Q: The target is the Mycobacterium medium/long-chain acyl-CoA thioesterase YigI: MATLGAELRSIQPGLAEVEVPFLPGLSQQDGFFHAGVTIAILDTACGYAALTLMAHGSRVLTVELKVNLLAPAVGDRLRAHGEVLRPGRNLTVCRGDAYVVNGDDEKRVATILTTMTAVAAQDPTPTDLT

The starting nanobody, numbered sequentially, is: EVQLQESGGGLVQAGGSLRLSCAASGRTFSINVMGWFRQAPGKEREFVAEIMVDIGNTYYADSVKGRFTISRDNAKNTVYLQMNSLKPEDTAVYYCAARDLMSQEPAYWGQGTQVTVSS

Predicted complex (target, then binder):
């Protein structure tokens, strides 16, 4: 979050919205947001959404994700929406969309489907996982 | 930067009640979980209660469940800890704490307020 300059814009049960402004270090040649930035902000938005429904003290870990990059990410800000589709004790399935924002205009540039898991903070993963 | 200011501590008899307040100021949009920890002399700081300020979910340590209630007033950026049925073992310095939901540990702490419960 802090490394990208991303800000949490809103949070509700099972929903989150995250935004990052355009910075030269976040762009590819030609002024596009780097695809890795788009993927990271989508994953982050889904992580926040999942955490709102996970047990107290949980950490969220991404088990898998698939991102489709739909259009060039050209704009003043990159905004991601994350939504829990299926909460669960062990696995939480989320979806999300990323938009570039230019003034009042938004254009969807990517989608994500992700599976996340909760790890308890007070019961850390044992070293016997070999 | 976020600043947290506690108030409401003091001396109370066992079985009594106190209400602590914590007012947040500064960049409060960067925090979404607020709560309370306490530290008795010679002991480690321990979790007491927390609230997700945007959605209202609450969590309590087992030792205070049913006796303490955390609540919020988002218009004032303030959380409260209502402490009922106080016991001598509740005696501690109580610290307000704030964190981002994605973070495991509080990033911001108040200066603490003393709660003393006498027999």
């Amino acid at each position: 979050m802090a490394t990208l300059g991303a800000e949490l814009r809103s949070i509700q049960p099972g929903l989150a919205e995250v935004e990052v402004p355009f910075l030269p270090g976040l762009s590819q040649q030609d002024g596009f947001f780097h695809a890795g930035v788009t993927i990271a902000i989508l994953d982050t938005a889904c992580g926040y959404a999942a955490l709102t429904l996970m047990a107290h003290g949980s950490r969220v870990l991404t088990v898998e994700l698939k991102v489709n990059l739909l259009a060039p990410a050209v704009g003043d800000r990159l905004r991601a929406h994350g939504e829990v589709l299926r909460p669960g004790r062990n696995l939480t399935v989320c979806r999300g969309d990323a938009y570039v924002v230019n003034g009042d205009d938004e254009k969807r540039v990517a989608t994500i489907l992700t599976t996340m898991t909760a790890v308890a903070a007070q019961d850390p993963t044992p070293t016997d996982l070999t | 930067e976020v600043q947290l200011q506690e108030s409401g501590g003091g001396l109370v008899q066992a079985g009594g009640s106190l209400r602590l307040s914590c007012a947040a100021s500064g960049r409060t949009f960067s925090i979404n979980v607020m709560g309370w920890f306490r530290q008795a002399p010679g002991k480690e700081r321990e979790f007491v209660a927390e609230i997700m300020v945007d959605i209202g979910n609450t969590y309590y340590a087992d030792s205070v469940k049913g006796r303490f209630t955390i609540s919020r007033d988002n218009a004032k950026n303030t959380v409260y800890l209502q402490m009922n049925s106080l016991k001598p073992e509740d005696t501690a310095v109580y610290y307000c704490a704030a964190r981002d939901l994605m973070s495991q540990e509080p990033a911001y702490w108040g200066q603490g307020t003393q709660v003393t419960v006498s027999s």

A: All structures and binding outcomes here are computed predictions rather than measurements.

Q: The first round puts tyrosine in place of the binder's Phe29, a CDR1 residue resting against target Glu7. Is that a better binder?

A: Yes, it is predicted to be better, and it becomes the parent sequence. Tyr29 still rests against Glu7, so the contacts don't explain what its hydroxyl adds.

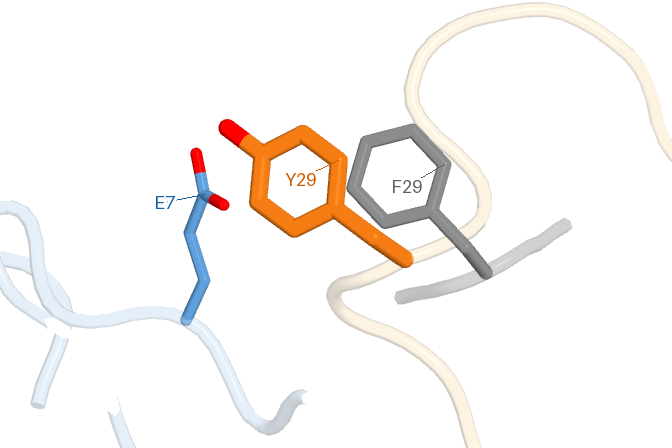
Tyrosine (orange) in place of Phe29 (gray), with target Glu7 (blue). Dashes in these pictures mark polar contacts in a single prediction; only those that persist from model to model count as bonds in the text.

Q: In CDR3, Met102 touches target Thr44, Gly47, Tyr48, Leu51 and Val60. With asparagine in its place, can the variant out-bind the parent sequence?

A: No, it falls far short in the prediction, with no reliable placement on the target. Short, polar asparagine probably cannot cover this largely nonpolar, mostly helical patch as methionine does.

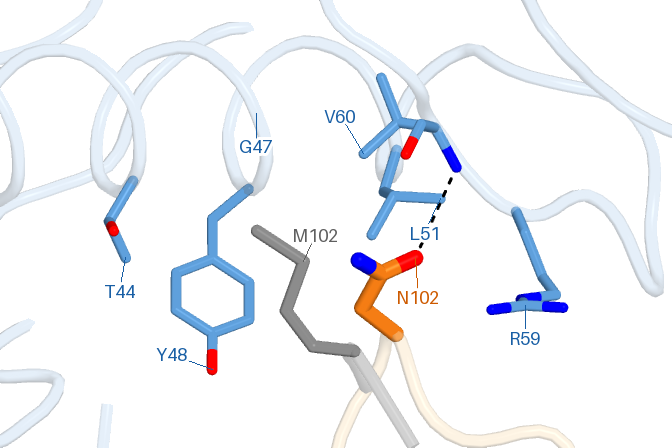
Asparagine in place of Met102, with target Thr44, Gly47, Tyr48, Leu51 and Val60.

Q: Next come phenylalanine in place of Tyr29, glycine in place of Asp100 and leucine in place of Gln104. Tyr29 touches target Glu7; in CDR3, Asp100 hydrogen-bonds to target Tyr48 and Gln104 meets target Arg59 and Ala121. Does binding match, exceed or fall short of the parent sequence's?

A: Predicted binding falls far short, and the pose is uncertain. Glycine cannot make aspartate's side-chain hydrogen bond and may loosen the loop, but no single substitution can be blamed.

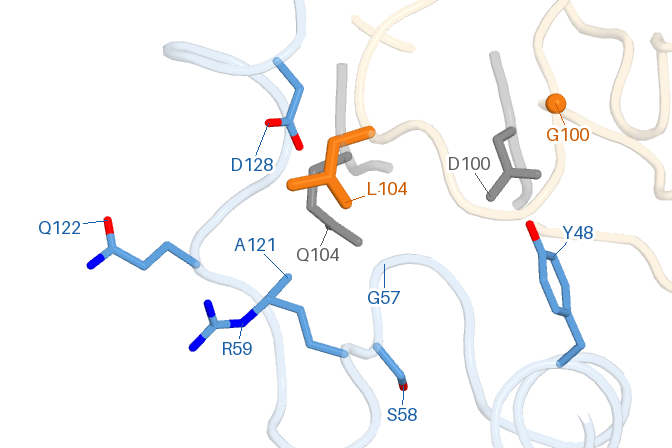
Leucine in place of Gln104 and glycine in place of Asp100, with target Tyr48, Arg59 and Ala121.

Q: CDR3's Leu101 lies against target Tyr48 and Leu51. Does phenylalanine in its place make a better binder?

A: No, it is modelled as much poorer, without a dependable pose. The rigid ring may not fit where leucine meets the helix.

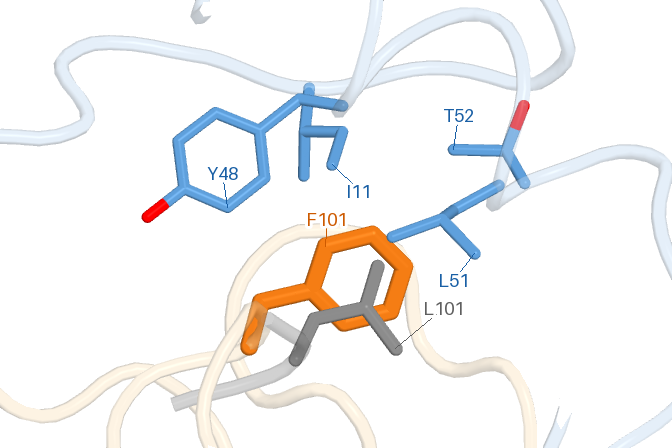
Phenylalanine in place of Leu101, with target Ile11, Tyr48, Leu51 and Thr52.

Q: Arg99, also in CDR3, only grazes target His56. Can tyrosine in its place beat the parent sequence?

A: No, predicted binding drops sharply, and no clear pose emerges. So faint a contact doesn't explain that; perhaps arginine supports the loop's shape.

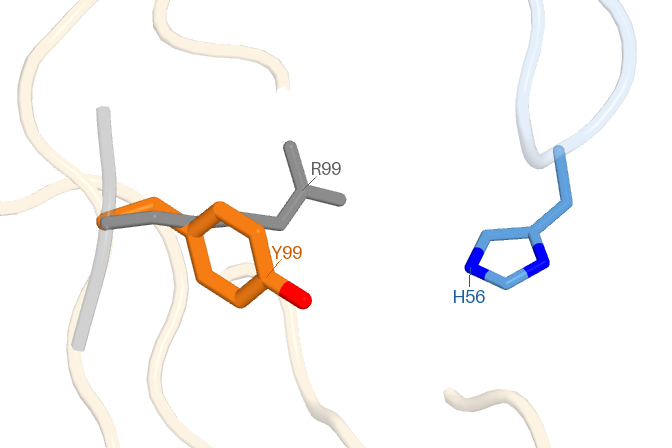
Tyrosine in place of Arg99, overlaid on the parent sequence's pose, with target His56.

Q: Now take aspartate in place of CDR1's Asn32, serine in place of CDR2's Asp54 and phenylalanine in place of Leu101. On the target, Asn32 touches Leu8, Asp54 touches Ile11, and Leu101 touches Tyr48 and Leu51. Is binding retained?

A: It is computed to fall far short, with no trustworthy placement. Phe101 does similar damage alone and may suffice here, leaving the other two unjudged.

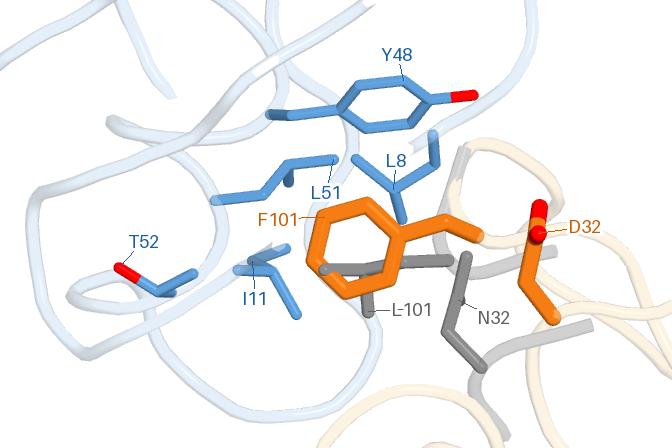
Phenylalanine in place of Leu101 and aspartate in place of Asn32, with target Leu8, Tyr48 and Leu51.

Q: Is the binder better with lysine in place of Asn57, a CDR2 residue that brushes target Thr52?

A: Yes, the prediction is better, and Lys57 joins Tyr29 in the parent sequence. It hydrogen-bonds to the backbone of target Thr52, probably because the longer side chain brings its amine within reach of the carbonyl.

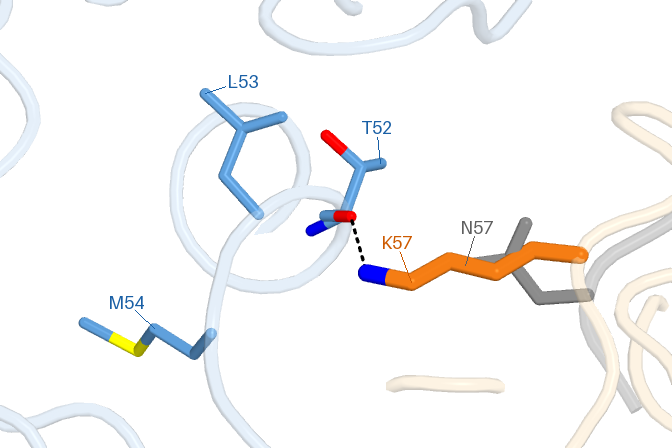
Lysine in place of Asn57, with target Thr52, Leu53 and Met54.

Q: CDR1's Ser30 makes no lasting target contact. Can a variant with glycine in its place out-bind the parent sequence?

A: No, it is a predicted tie, so serine stays. Glycine doesn't engage the target either, which probably explains the tolerance.

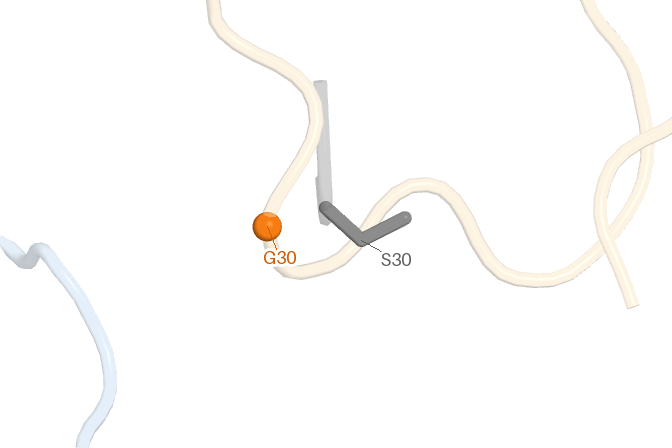
Glycine in place of Ser30, with no target residue nearby.

Q: CDR2's Ile55 sits against target Ile11, Gln12, Pro13 and Thr52. With arginine in its place, does binding hold, rise or fall?

A: It is expected to fall steeply, and the binder has no convincing pose. A long, charged side chain probably suits this patch less than compact, nonpolar isoleucine.

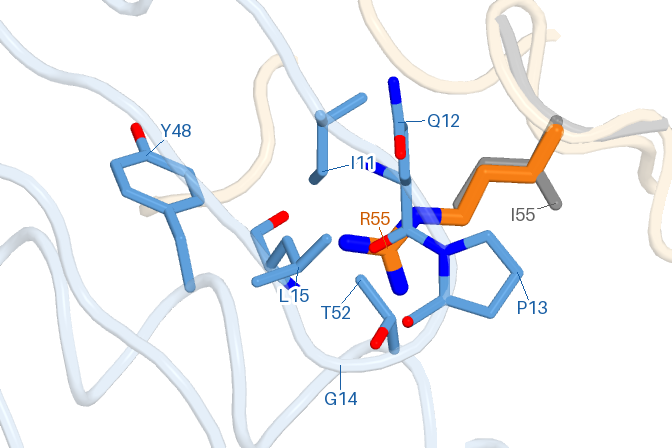
Arginine in place of Ile55, overlaid on the parent sequence's pose, with target Ile11, Gln12, Pro13 and Thr52.

Q: This round has isoleucine in place of Met52 and tryptophan in place of Tyr59 in CDR2, plus alanine in place of Ser103 in CDR3. Met52 skims target Leu51 and Thr52, Tyr59 leans on target His56, and Ser103 has no consistent contact. Is this a better binder?

A: Yes, it is modelled as better, and all three enter the parent sequence. Trp59 covers target Ala55 as well as His56, Ile52 skims target Ile11 and Thr52, and Ala103 remains unengaged. The broader ring may help, but its effect isn't isolated.

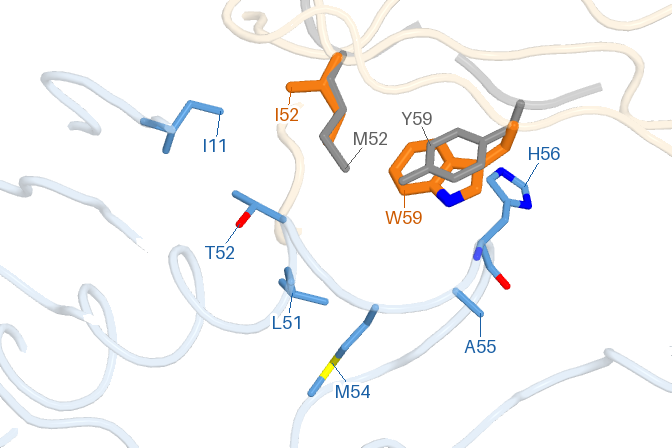
Tryptophan in place of Tyr59 and isoleucine in place of Met52, with target Ile11, Thr52, Ala55 and His56.

Q: Consider valine in place of CDR1's Ile31, glutamine in place of Asp54 and isoleucine in place of CDR3's Glu105. Only Asp54 has a steady partner, target Ile11. Can this out-bind the parent sequence?

A: No, it ties in the prediction and isn't kept. Gln54 still meets Ile11, and Ile105 reaches target Pro126, a contact that brings no apparent net gain.

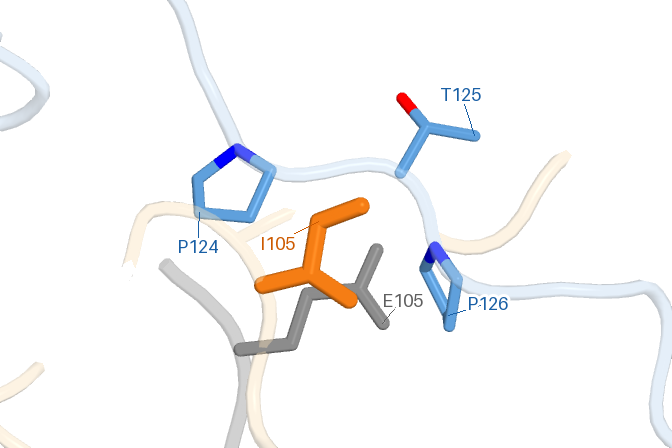
Isoleucine in place of Glu105, with target Pro124, Thr125 and Pro126.

Q: Glycine in place of Ser30 comes up again, with serine still lacking a steady partner. How does it compare with the current parent sequence?

A: It retains the predicted binding, and serine stays. Again, glycine forms no lasting contact.

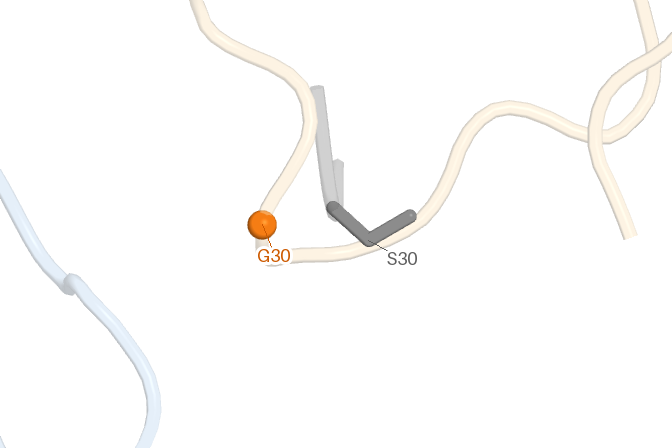
Glycine in place of Ser30, with no target residue close enough to show.

Q: What about proline in place of CDR2's Glu50, leucine in place of Ile55 and methionine in place of Gln104? On the target, Glu50 hydrogen-bonds to His56, Ile55 touches Ile11, Gln12, Pro13 and Thr52, and Gln104 touches Arg59. Is that better?

A: No, it is predicted to be a much poorer binder. Leu55 and Met104 keep the same partners, while Pro50 touches His56 without the hydrogen bond. That loss, or backbone strain from proline, is plausible, though the other substitutions may contribute.

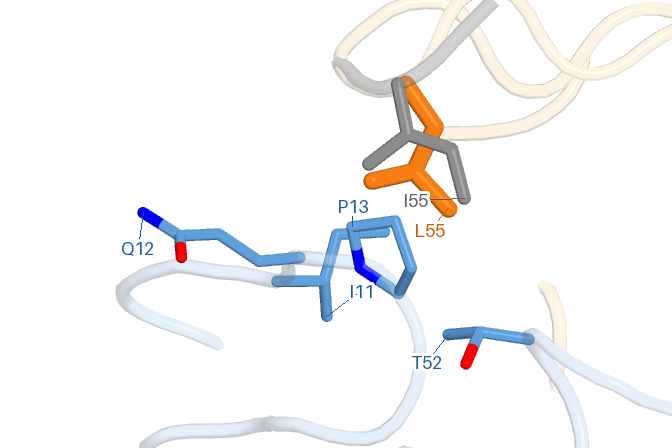
Leucine in place of Ile55, with target Ile11, Gln12, Pro13 and Thr52.

Q: The binder's Asn32 now only brushes target Leu8. Can serine in its place beat the parent sequence?

A: No, the computed result is a tie, and asparagine stays. Serine brushes Leu8 too, suggesting either small polar residue serves here. The binder's Asp54 loses its contact with target Ile11 at no evident cost.

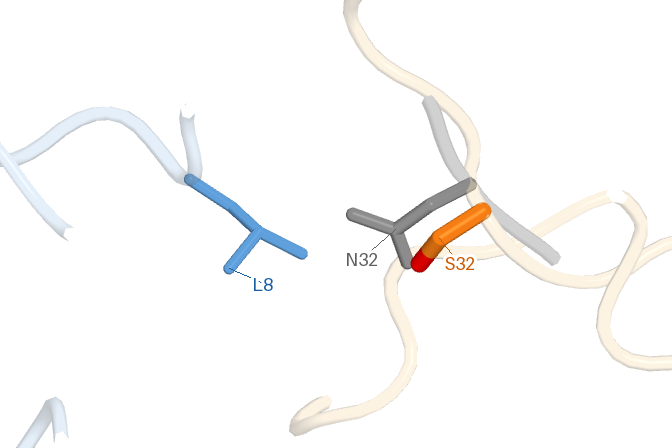
Serine in place of Asn32, with target Leu8.

Q: The binder's Ile52 lightly touches target Ile11 and Thr52. With phenylalanine in its place, does binding match, exceed or trail the parent sequence's?

A: Modelled binding trails far behind. Phe52 presses on target Ile11 and Met102 gains target Thr44, but Ile55 loses target Gln12 and Thr52, and Lys57 loses a hydrogen bond to the backbone of target Met54. The ring probably displaces its CDR2 neighbours.

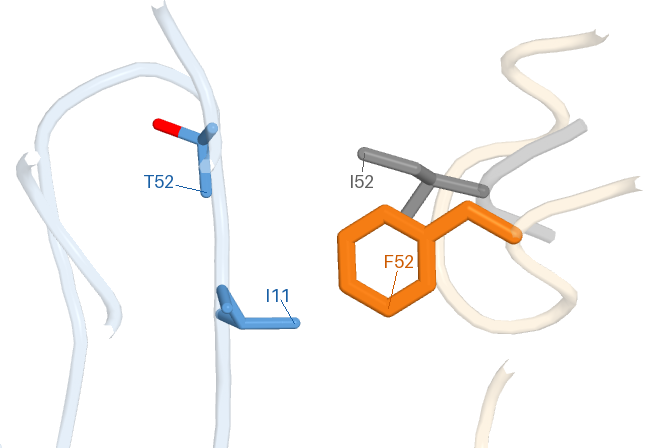
Phenylalanine in place of Ile52, with target Ile11 and Thr52.

Q: Is the binder better with aspartate in place of Leu101, which contacts target Tyr48 and Leu51?

A: No, it is predicted to be far poorer, with no reliable pose. Burying a charge is probably costly, and since phenylalanine also fares badly, both shape and nonpolar character seem to matter.

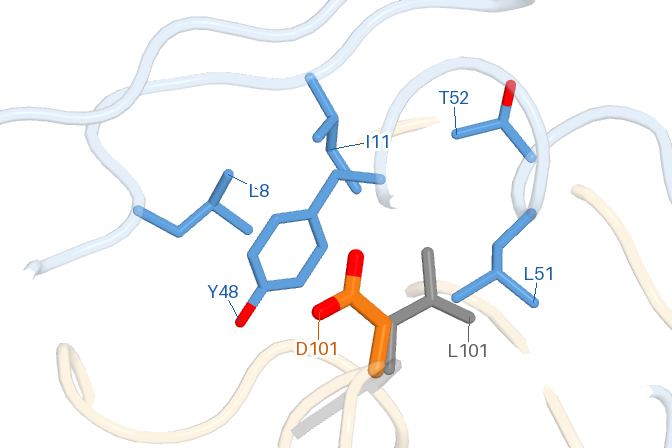
Aspartate in place of Leu101, overlaid on the parent sequence's pose, with target Tyr48 and Leu51.

Q: Which design is best overall?

A: The one from round ten, carrying Tyr29, Ile52, Lys57, Trp59 and Ala103. It is predicted to bind far better than the start, with a confidently modelled interface: EVQLQESGGGLVQAGGSLRLSCAASGRTYSINVMGWFRQAPGKEREFVAEIIVDIGKTWYADSVKGRFTISRDNAKNTVYLQMNSLKPEDTAVYYCAARDLMAQEPAYWGQGTQVTVSS

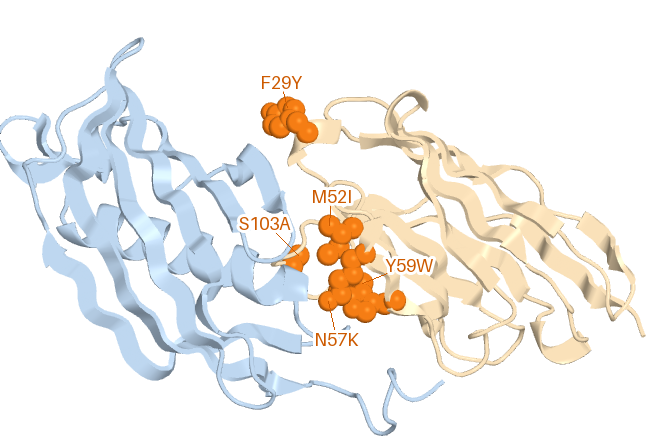
The final complex, with the target pale blue, the binder pale orange and the substituted side chains as orange spheres.

Q: What does this target want from a binder?

A: The predictions favor nonpolar CDR3 side chains, Leu101 and Met102, on the helical surface around target Tyr48 and Leu51. Beside them, Asp100 hydrogen-bonds to Tyr48 and Gln104 meets target Arg59, though neither is changed alone.

In CDR2, they favor compact, nonpolar Ile55 against target Ile11 to Pro13, and a long hydrogen-bond donor, Lys57, reaching the backbone of target Thr52 and Met54. Target His56 is met by the binder's hydrogen-bonding Glu50 and the aromatic rings of Trp59 and framework Phe47, whose individual contributions are unresolved. In CDR1, tyrosine is preferred to phenylalanine at 29, while Gly30 and Ser32 are tolerated.

They disfavor phenylalanine at binder positions 52 and 101, tyrosine in place of Arg99, and charged or polar replacements at the nonpolar contacts, as with Arg55, Asp101 and Asn102.